User: The target is a 2Fe-2S ferredoxin-type domain-containing protein from unclassified Candidatus Gracilibacteria: MITIKDSNGNILKELPADLNKTLLEQLTEAGIDIPAACYTGVCGACMCEIEKGSDKINKNFTGEEGFPTDETEVMTCIAGITDPDAEIILKNIY

The starting binder is an antibody Fv: VH: EVQLQQSGAELVRPGASVKLSCTASGFTSTKNFMHWVKQRPEQGLEWIGRIRPRSGRTRYAPKFQDKATITADTSSNTAYLQLSSLTSEDTAVYYCTRLDFYGPEIKYYWGQGTTLTVSS VL: DIQMTQTTSSLSASLGDRVTISCRASQDIRNNPNWYQQKPDGTVKLLIYYDGRLESGVPSRFSGSGSGTDYSLTISNLEQEDIATYFCQQFSEPPLTFGGGTKLEIK

Backbone model:
Amino acid sequence: MITIKDSNGNILKELPADLNKTLLEQLTEAGIDIPAACYTGVCGACMCEIEKGSDKINKNFTGEEGFPTDETEVMTCIAGITDPDAEIILKNIY
Amino acid sequence: EVQLQQSGAELVRPGASVKLSCTASGFTSTKNFMHWVKQRPEQGLEWIGRIRPRSGRTRYAPKFQDKATITADTSSNTAYLQLSSLTSEDTAVYYCTRLDFYGPEIKYYWGQGTTLTVSS
Amino acid sequence: DIQMTQTTSSLSASLGDRVTISCRASQDIRNNPNWYQQKPDGTVKLLIYYDGRLESGVPSRFSGSGSGTDYSLTISNLEQEDIATYFCQQFSEPPLTFGGGTKLEIK
Repeated sequence: MITIKDSNGNILKELPADLNKTLLEQLTEAGIDIPAACYTGVCGACMCEIEKGSDKINKNFTGEEGFPTDETEVMTCIAGITDPDAEIILKNIY
Repeated sequence: EVQLQQSGAELVRPGASVKLSCTASGFTSTKNFMHWVKQRPEQGLEWIGRIRPRSGRTRYAPKFQDKATITADTSSNTAYLQLSSLTSEDTAVYYCTRLDFYGPEIKYYWGQGTTLTVSS
Repeated sequence: DIQMTQTTSSLSASLGDRVTISCRASQDIRNNPNWYQQKPDGTVKLLIYYDGRLESGVPSRFSGSGSGTDYSLTISNLEQEDIATYFCQQFSEPPLTFGGGTKLEIK
């Protein structure tokens, strides 16, 4: 389960995890309009905050190195989910 | 209005170190990065590296990995560029820049530049 | 490292002209060019980012285009204030390299 929150903590979307797609692809398919220009994890436009489930996120899902992030942030364009039963909460999408 | 105010010009001797500063003021987004860029006459612009001020995480161009150290102090909204073991090759204008995100829109600000002269 | 090449180092044009400044990357930069204007006094500002998006406050006579390894900045209806050096930069992967610049002069 992926839960998406706005900057005020309100739930925007909840969607099932898809292990075959980046976080960005899943957000975009769910109608979350996030900029997606780089696809390399460099620009920072796709970066969001991880509230829960950082240990279940592969930050190198696409093989791109990108910009290094700590446990609280992820470049959604290059990251994926590692566990189909993971509970992931993302926030500060914008 | 975001403003990037860089520290003043420096005249230093070879072999020394220097620490340049860049202070951001005004309203900013919660998603931002600060970069440093070197410009020498006739050499164009060189990206030194960047920092995510919130985390302190950095990425450097390989040629600057052993020359430059970028740090940030979020309480003063200031980023720093430290250059070590100075040579005449380090004589340049150094720009700080700040990349801010407002949803899909970006704002990219450049400081006024700091001239560093390395001379015996 | 991705090399960015601006083969034209200097360009001379008349007021009202349309000019195009080219930038070539040594590999695909996935439509992640930035374009900057540096005025003679050293002031630098972003003009164009990503897939040709205009920075707020930049006149619409500036436009960016391209894909893959080939990108360009177009200035239509050239004005006196457009005297500057123009740089491209790739924002696809570190190091975030710049082109060598194209100096635009009004004749």

Where do they meet?

Reply: Mostly on two target loops. The light chain covers the stretch from A37 to C43. The heavy chain covers G44, A45 and the loop around F67, reaching strand residues M47, E49 and E73. Numbering is sequential along each chain, and binder residues are marked heavy or light. All structures and outcomes here come from computation, not measurement.

User: The first round is heavy P104W in CDR-H3, where the proline only grazes target P35. Is it an upgrade?

Reply: Yes, a predicted upgrade, and it becomes the current lead. The tryptophan lies against target P35 and A36 and hydrogen-bonds to D33. Its large ring probably covers surface that proline cannot reach, while offering an NH to the acid.

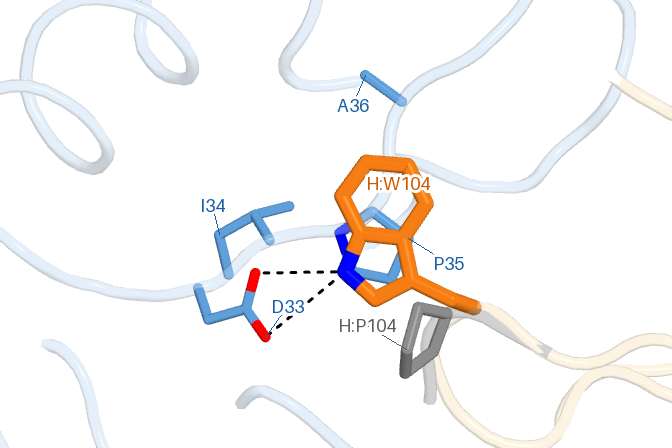
Heavy P104W, with the old side chain gray, the new one orange, and target D33, I34, P35 and A36 blue. Here and below, any dashes link polar atoms that lie close in one sampled model; the text goes by what most predictions agree on, which may be fewer bonds.

User: Light P94 in CDR-L3 rests on target V42. Might the P94L variant be expected to bind more poorly?

Reply: No; it should bind better, and the edit is kept. Leucine retains target V42 and reaches F67, which heavy R57 now touches too. Bridging two hydrophobic residues seems to outweigh a lost hydrogen bond from heavy R59 to the target G66 backbone.

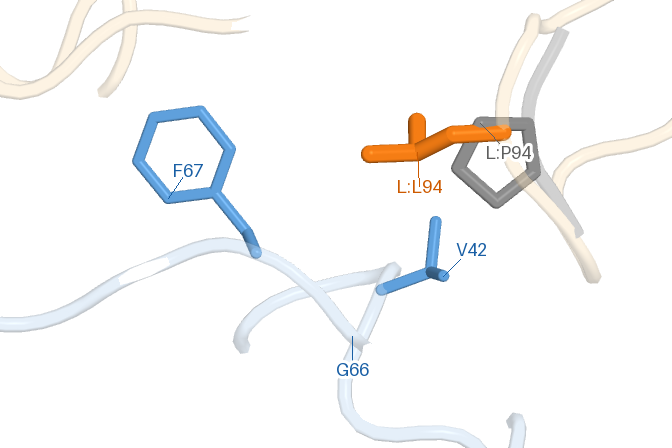
Light P94L beside target V42, G66 and F67.

User: Next is heavy R54P with light R30L/F91L/L94I. Heavy R54 pairs with target E49 and E73, and light R30 with E64. Light F91 touches target C43, and light L94 touches V42 and F67. Is this likely to make the binder stickier?

Reply: No, it is predicted to be far less sticky, so the current lead stays. Both arginines' salt bridges vanish, light I94 holds only target F67, and the pose shifts. Lost charge pairing is a plausible cause, but no single edit can be blamed.

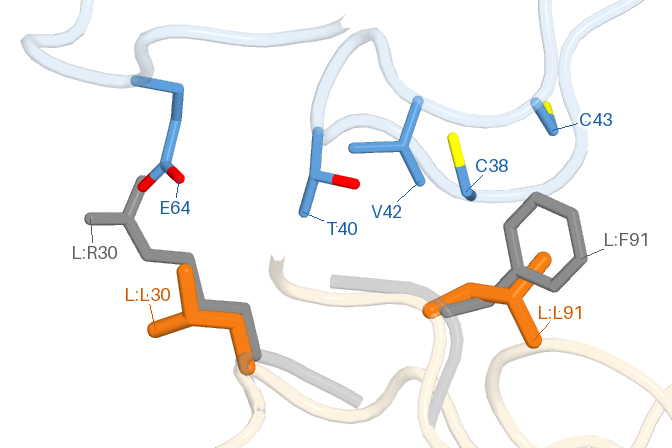
Light R30L/F91L near target T40, C43 and E64, with the old binder overlaid on the new pose.

User: Light E93 in CDR-L3 just brushes target V42. Can the E93Y variant out-bind the current lead?

Reply: No, it ties in the predictions and is set aside. Tyrosine settles against target T40, but light R30 and N32 lose their hydrogen bonds to the target backbone, perhaps cancelling the gain.

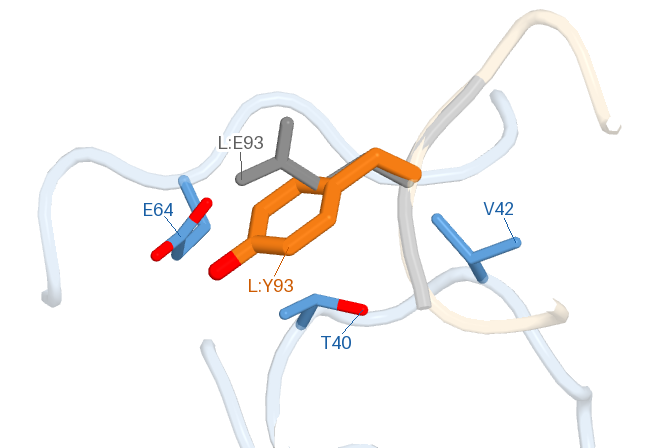
Light E93Y with target T40, V42 and E64.

User: Light S92 hydrogen-bonds through its backbone to target T40. Describe the change in predicted affinity from S92V.

Reply: Predicted affinity holds steady, and the current lead stays. Valine keeps that bond, which needs no particular side chain, and adds contact with target C38. Light N32 loses its own contact there and light R30 loses others, suggesting an even trade.

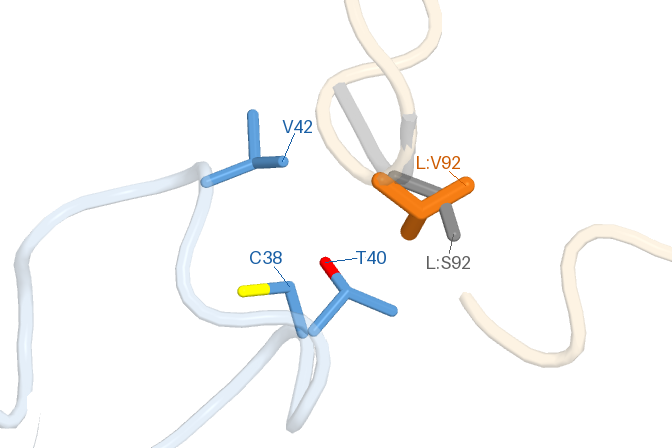
Light S92V with target C38, T40 and V42.

User: Heavy L99 in CDR-H3 hardly reaches target C43. Is L99V an upgrade?

Reply: No, more of a predicted sidegrade, and it is not adopted this round. The shorter valine has no stable target contact, and light-chain contacts reshuffle around target A37 and C38. The leucine probably contributes little.

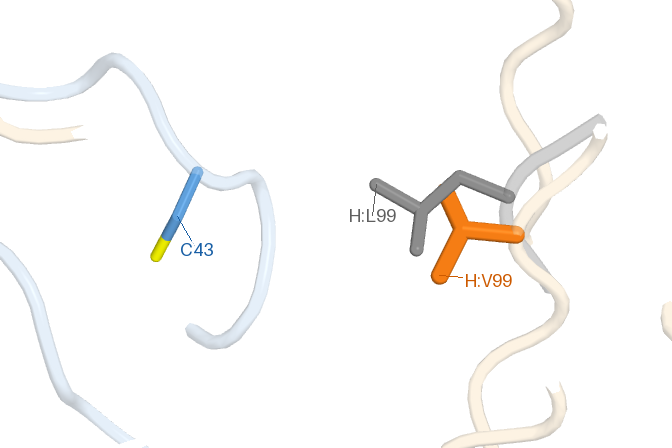
Heavy L99V near target C43.

User: Now heavy F33K/R54D/G103Y with light L94Y. Heavy F33 sits against target G44, M47 and F67, heavy R54 pairs with E49 and E73, heavy G103 skims P35, and light L94 spans V42 and F67. Might this variant bind more poorly?

Reply: Yes, far poorer binding is expected, and it is dropped. The complex cannot be modelled reliably, so its contacts are unknown. Putting lysine on a hydrophobic patch and aspartate beside two glutamates could both hurt, though that is inference from chemistry alone.

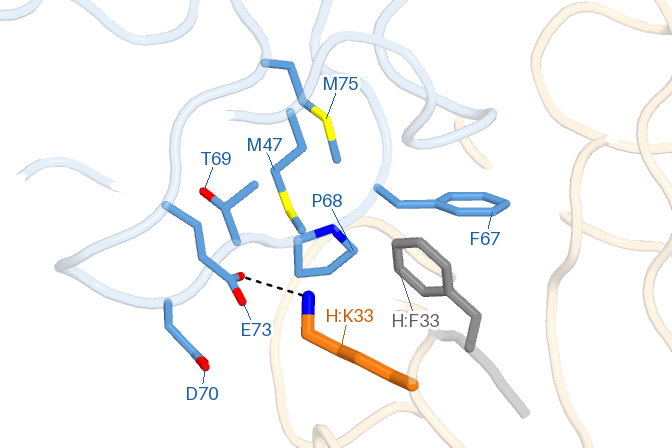
Heavy F33K with target residues including M47, F67 and E73.

User: Light N31 in CDR-L1 has no lasting target contact. Is N31V likely to make the binder stickier?

Reply: No, predicted binding is about unchanged, so asparagine stays. Valine only grazes target A37. Light Y50 and F91 gain packing while light R30 and N32 lose hydrogen bonds, which may balance out.

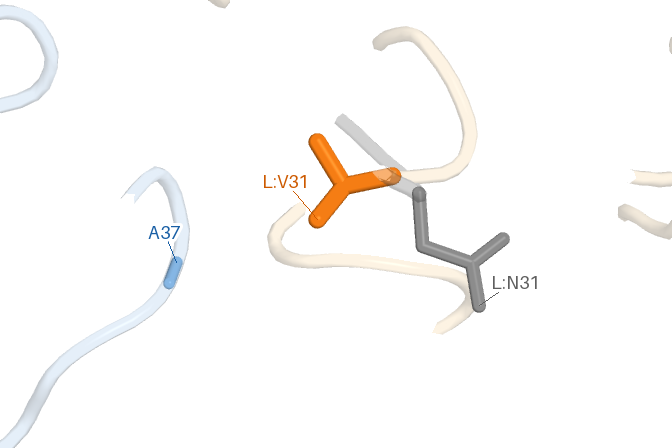
Light N31V near target A37.

User: Consider heavy F33K/S55Q/R57M with light L94I. Heavy F33 covers target G44, M47 and F67, heavy S55 meets D70, heavy R57 runs along F67 to D70, and light L94 touches V42 and F67. Can this out-bind the current lead?

Reply: No, it falls far short in the predictions and is discarded. Heavy Q55 gains a hydrogen bond to target D70, but heavy K33 scarcely reaches M47, heavy K31 loses its bonds to the A45 and M47 backbone, and light I94 leaves V42. Losing the aromatic ring may unseat CDR-H1, although this round does not isolate that edit.

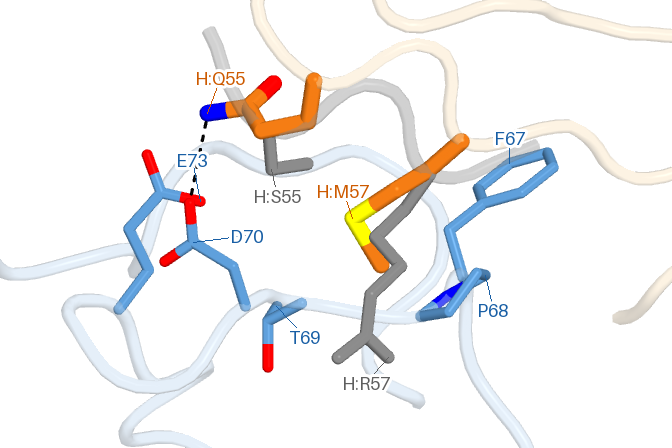
Heavy S55Q/R57M with target F67, P68, T69, D70 and E73.

User: Next is heavy L99V with light R30N/N32I/S92V. Heavy L99 brushes target C43. Light R30 engages target Y39, T40 and E64, light N32 engages A37 and C38, and light S92 bonds to T40. Describe the change in predicted affinity.

Reply: Predicted affinity rises, making this the current lead. Heavy V99 and light N30 and I32 make no stable target contact, while light V92 keeps the bond to target T40 and touches C38. Light N31 now bonds to the target A37 backbone, light F91 meets A37, and light Y50 meets A45.

The light chain may sit better on this loop, but the contacts do not fully explain the gain. Heavy L99V and light S92V are each neutral alone, so it could come from the other edits or the combination.

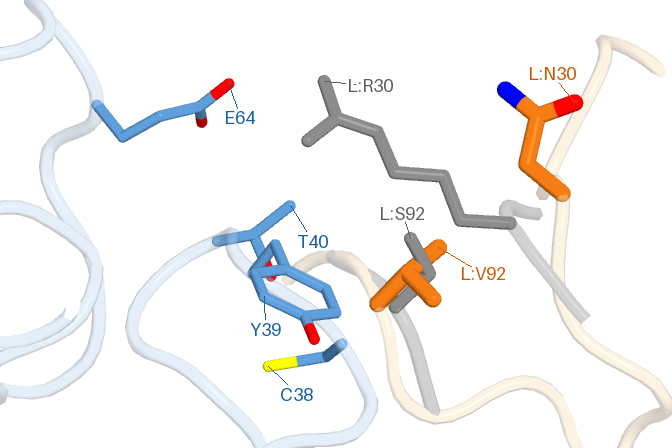
Light R30N/S92V with target C38, Y39, T40 and E64.

User: Heavy W104 bonds to target D33 and covers P35 and A36. Is W104D an upgrade?

Reply: No, a predicted downgrade, so tryptophan stays. Aspartate gives up those contacts and puts a negative charge near target D33. Repulsion and lost packing probably both matter, consistent with tryptophan also beating the small, uncharged proline.

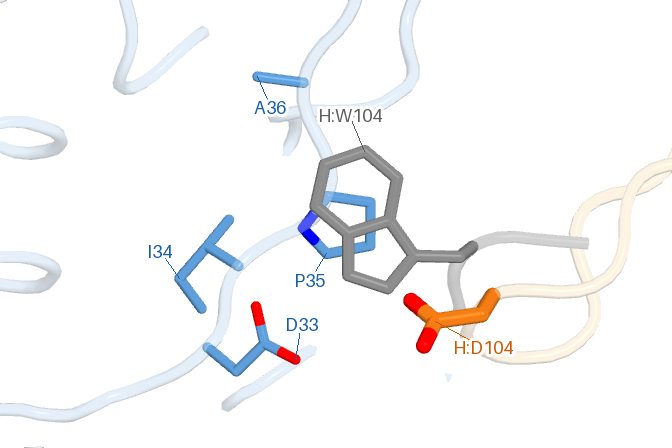
Heavy W104D with target D33, I34, P35 and A36.

User: Now heavy K31I/I51N/R54T with light L94F. Heavy K31 bonds to the backbone of target A45 and M47, heavy I51 grazes F67, heavy R54 holds E49, T72 and E73, and light L94 spans V42 and F67. Might binding be poorer?

Reply: Yes, poorer binding is expected, and the current lead stands. Heavy I31 retains only a contact with target I93, and heavy T54 hardly reaches E73. Light F94 keeps both leucine contacts and adds target G66. The lost polar interactions are the likeliest cause, though the edits cannot be separated.

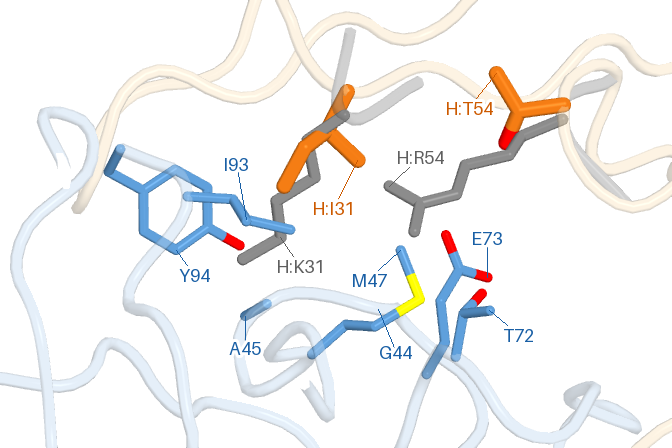
Heavy K31I/R54T with target residues including A45, M47, E73 and I93.

User: What about heavy F33I alone, replacing the CDR-H1 ring against target G44, M47 and F67? Is that likely to be stickier?

Reply: No, it is predicted to be much less sticky, and phenylalanine stays. Isoleucine touches target F67 and P68 but leaves G44 and M47, while heavy R59 and light L94 lose their hold on F67. Hydrophobicity alone appears insufficient: the flat ring probably fills this space and positions target F67 for its other partners.

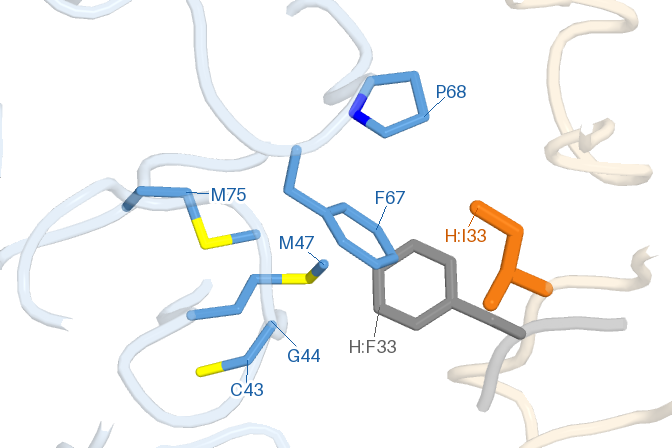
Heavy F33I with target residues including G44, M47, F67 and P68.

User: Light Y50 in CDR-L2 lies against target A37 and A45. Can Y50F out-bind the current lead?

Reply: No, the prediction is a tie, and tyrosine is retained. Phenylalanine keeps both contacts and adds target C43, suggesting that the hydroxyl is dispensable on this nonpolar patch.

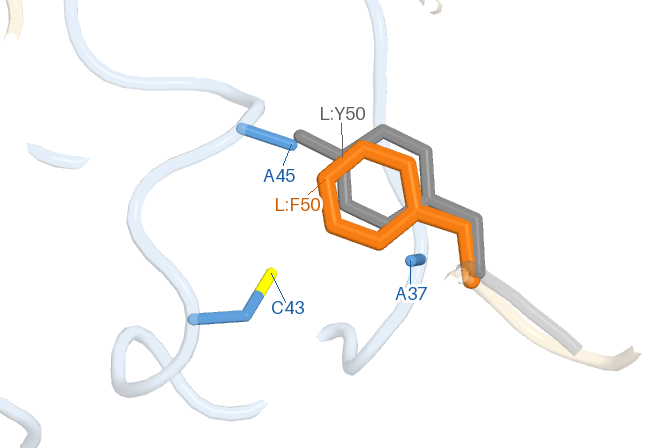
Light Y50F with target A37, C43 and A45.

User: Heavy S55 in CDR-H2 touches target D70. Describe the change in predicted affinity from S55N.

Reply: Predicted affinity holds steady, so serine remains. Asparagine adds a hydrogen bond to target D70, while heavy F33 loses contact with G44. The new bond may do little more than replace one to water.

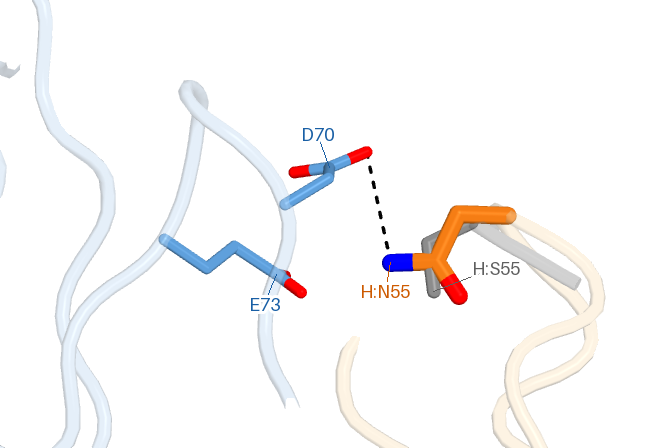
Heavy S55N with target D70 and E73.

User: Heavy R57, also in CDR-H2, rests along target P68 and D70. Is R57K an upgrade?

Reply: No, a predicted sidegrade, and it is not kept. Lysine preserves those contacts and adds target F67 and T69. Either long, positive side chain seems to suit this acidic loop.

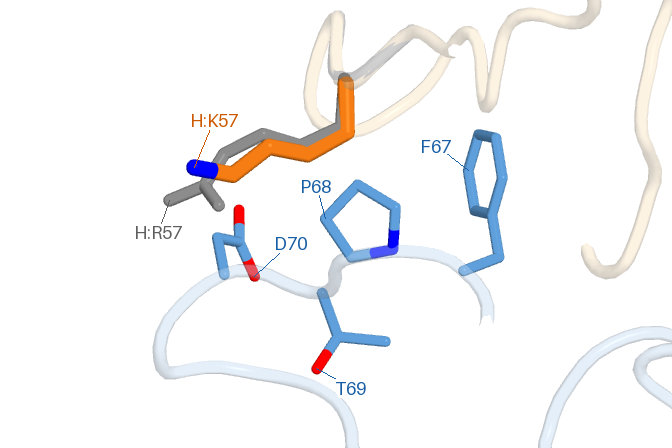
Heavy R57K with target F67, P68, T69 and D70.

User: Heavy R50 in CDR-H2 bonds to the target V42 backbone and leans on F67. Might R50Y bind more poorly?

Reply: No; predicted binding is similar, and arginine stays. Tyrosine makes the same contacts, with some rearrangement nearby. Reach and a hydrogen-bond donor probably matter more here than charge.

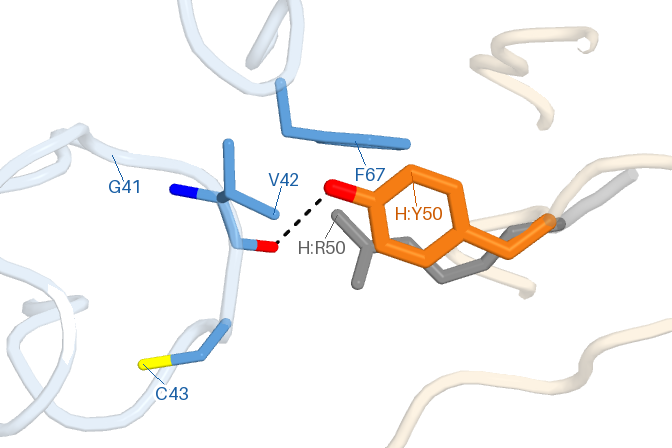
Heavy R50Y with target G41, V42, C43 and F67.

User: Which design comes out best overall?

Reply: The one carrying heavy L99V/P104W and light R30N/N32I/S92V/P94L. It has a confidently modelled interface and is predicted to bind far better than the start: VH: EVQLQQSGAELVRPGASVKLSCTASGFTSTKNFMHWVKQRPEQGLEWIGRIRPRSGRTRYAPKFQDKATITADTSSNTAYLQLSSLTSEDTAVYYCTRVDFYGWEIKYYWGQGTTLTVSS VL: DIQMTQTTSSLSASLGDRVTISCRASQDINNIPNWYQQKPDGTVKLLIYYDGRLESGVPSRFSGSGSGTDYSLTISNLEQEDIATYFCQQFVELPLTFGGGTKLEIK

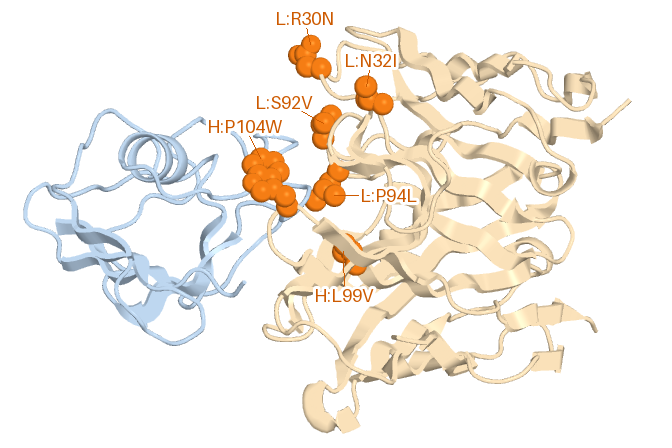
The final complex, with the target pale blue, the binder pale orange, and side chains that differ from the start as orange spheres.

User: What does this target want from a binder?

Reply: The predictions favor well-fitted hydrophobic side chains: phenylalanine at heavy 33 against target G44, M47 and F67, tryptophan at heavy 104 over D33, P35 and A36, and leucine at light 94 bridging V42 and F67. Single edits support each of these.

They also favor keeping heavy K31 for its bonds to the target backbone and heavy R54 for target E49 and E73, though that evidence comes from combined edits. The same caution applies to fitting the light chain around target A37 and C38, where the salt bridge from light R30 appears expendable.

There is some latitude at heavy 50, 55, 57 and 99 and at light 31, 50, 92 and 93, where single edits change little even when they add contacts. The predictions argue against replacing the ring at heavy 33, placing an acid at heavy 104 and, less certainly, removing the positive charge that faces target E49 and E73.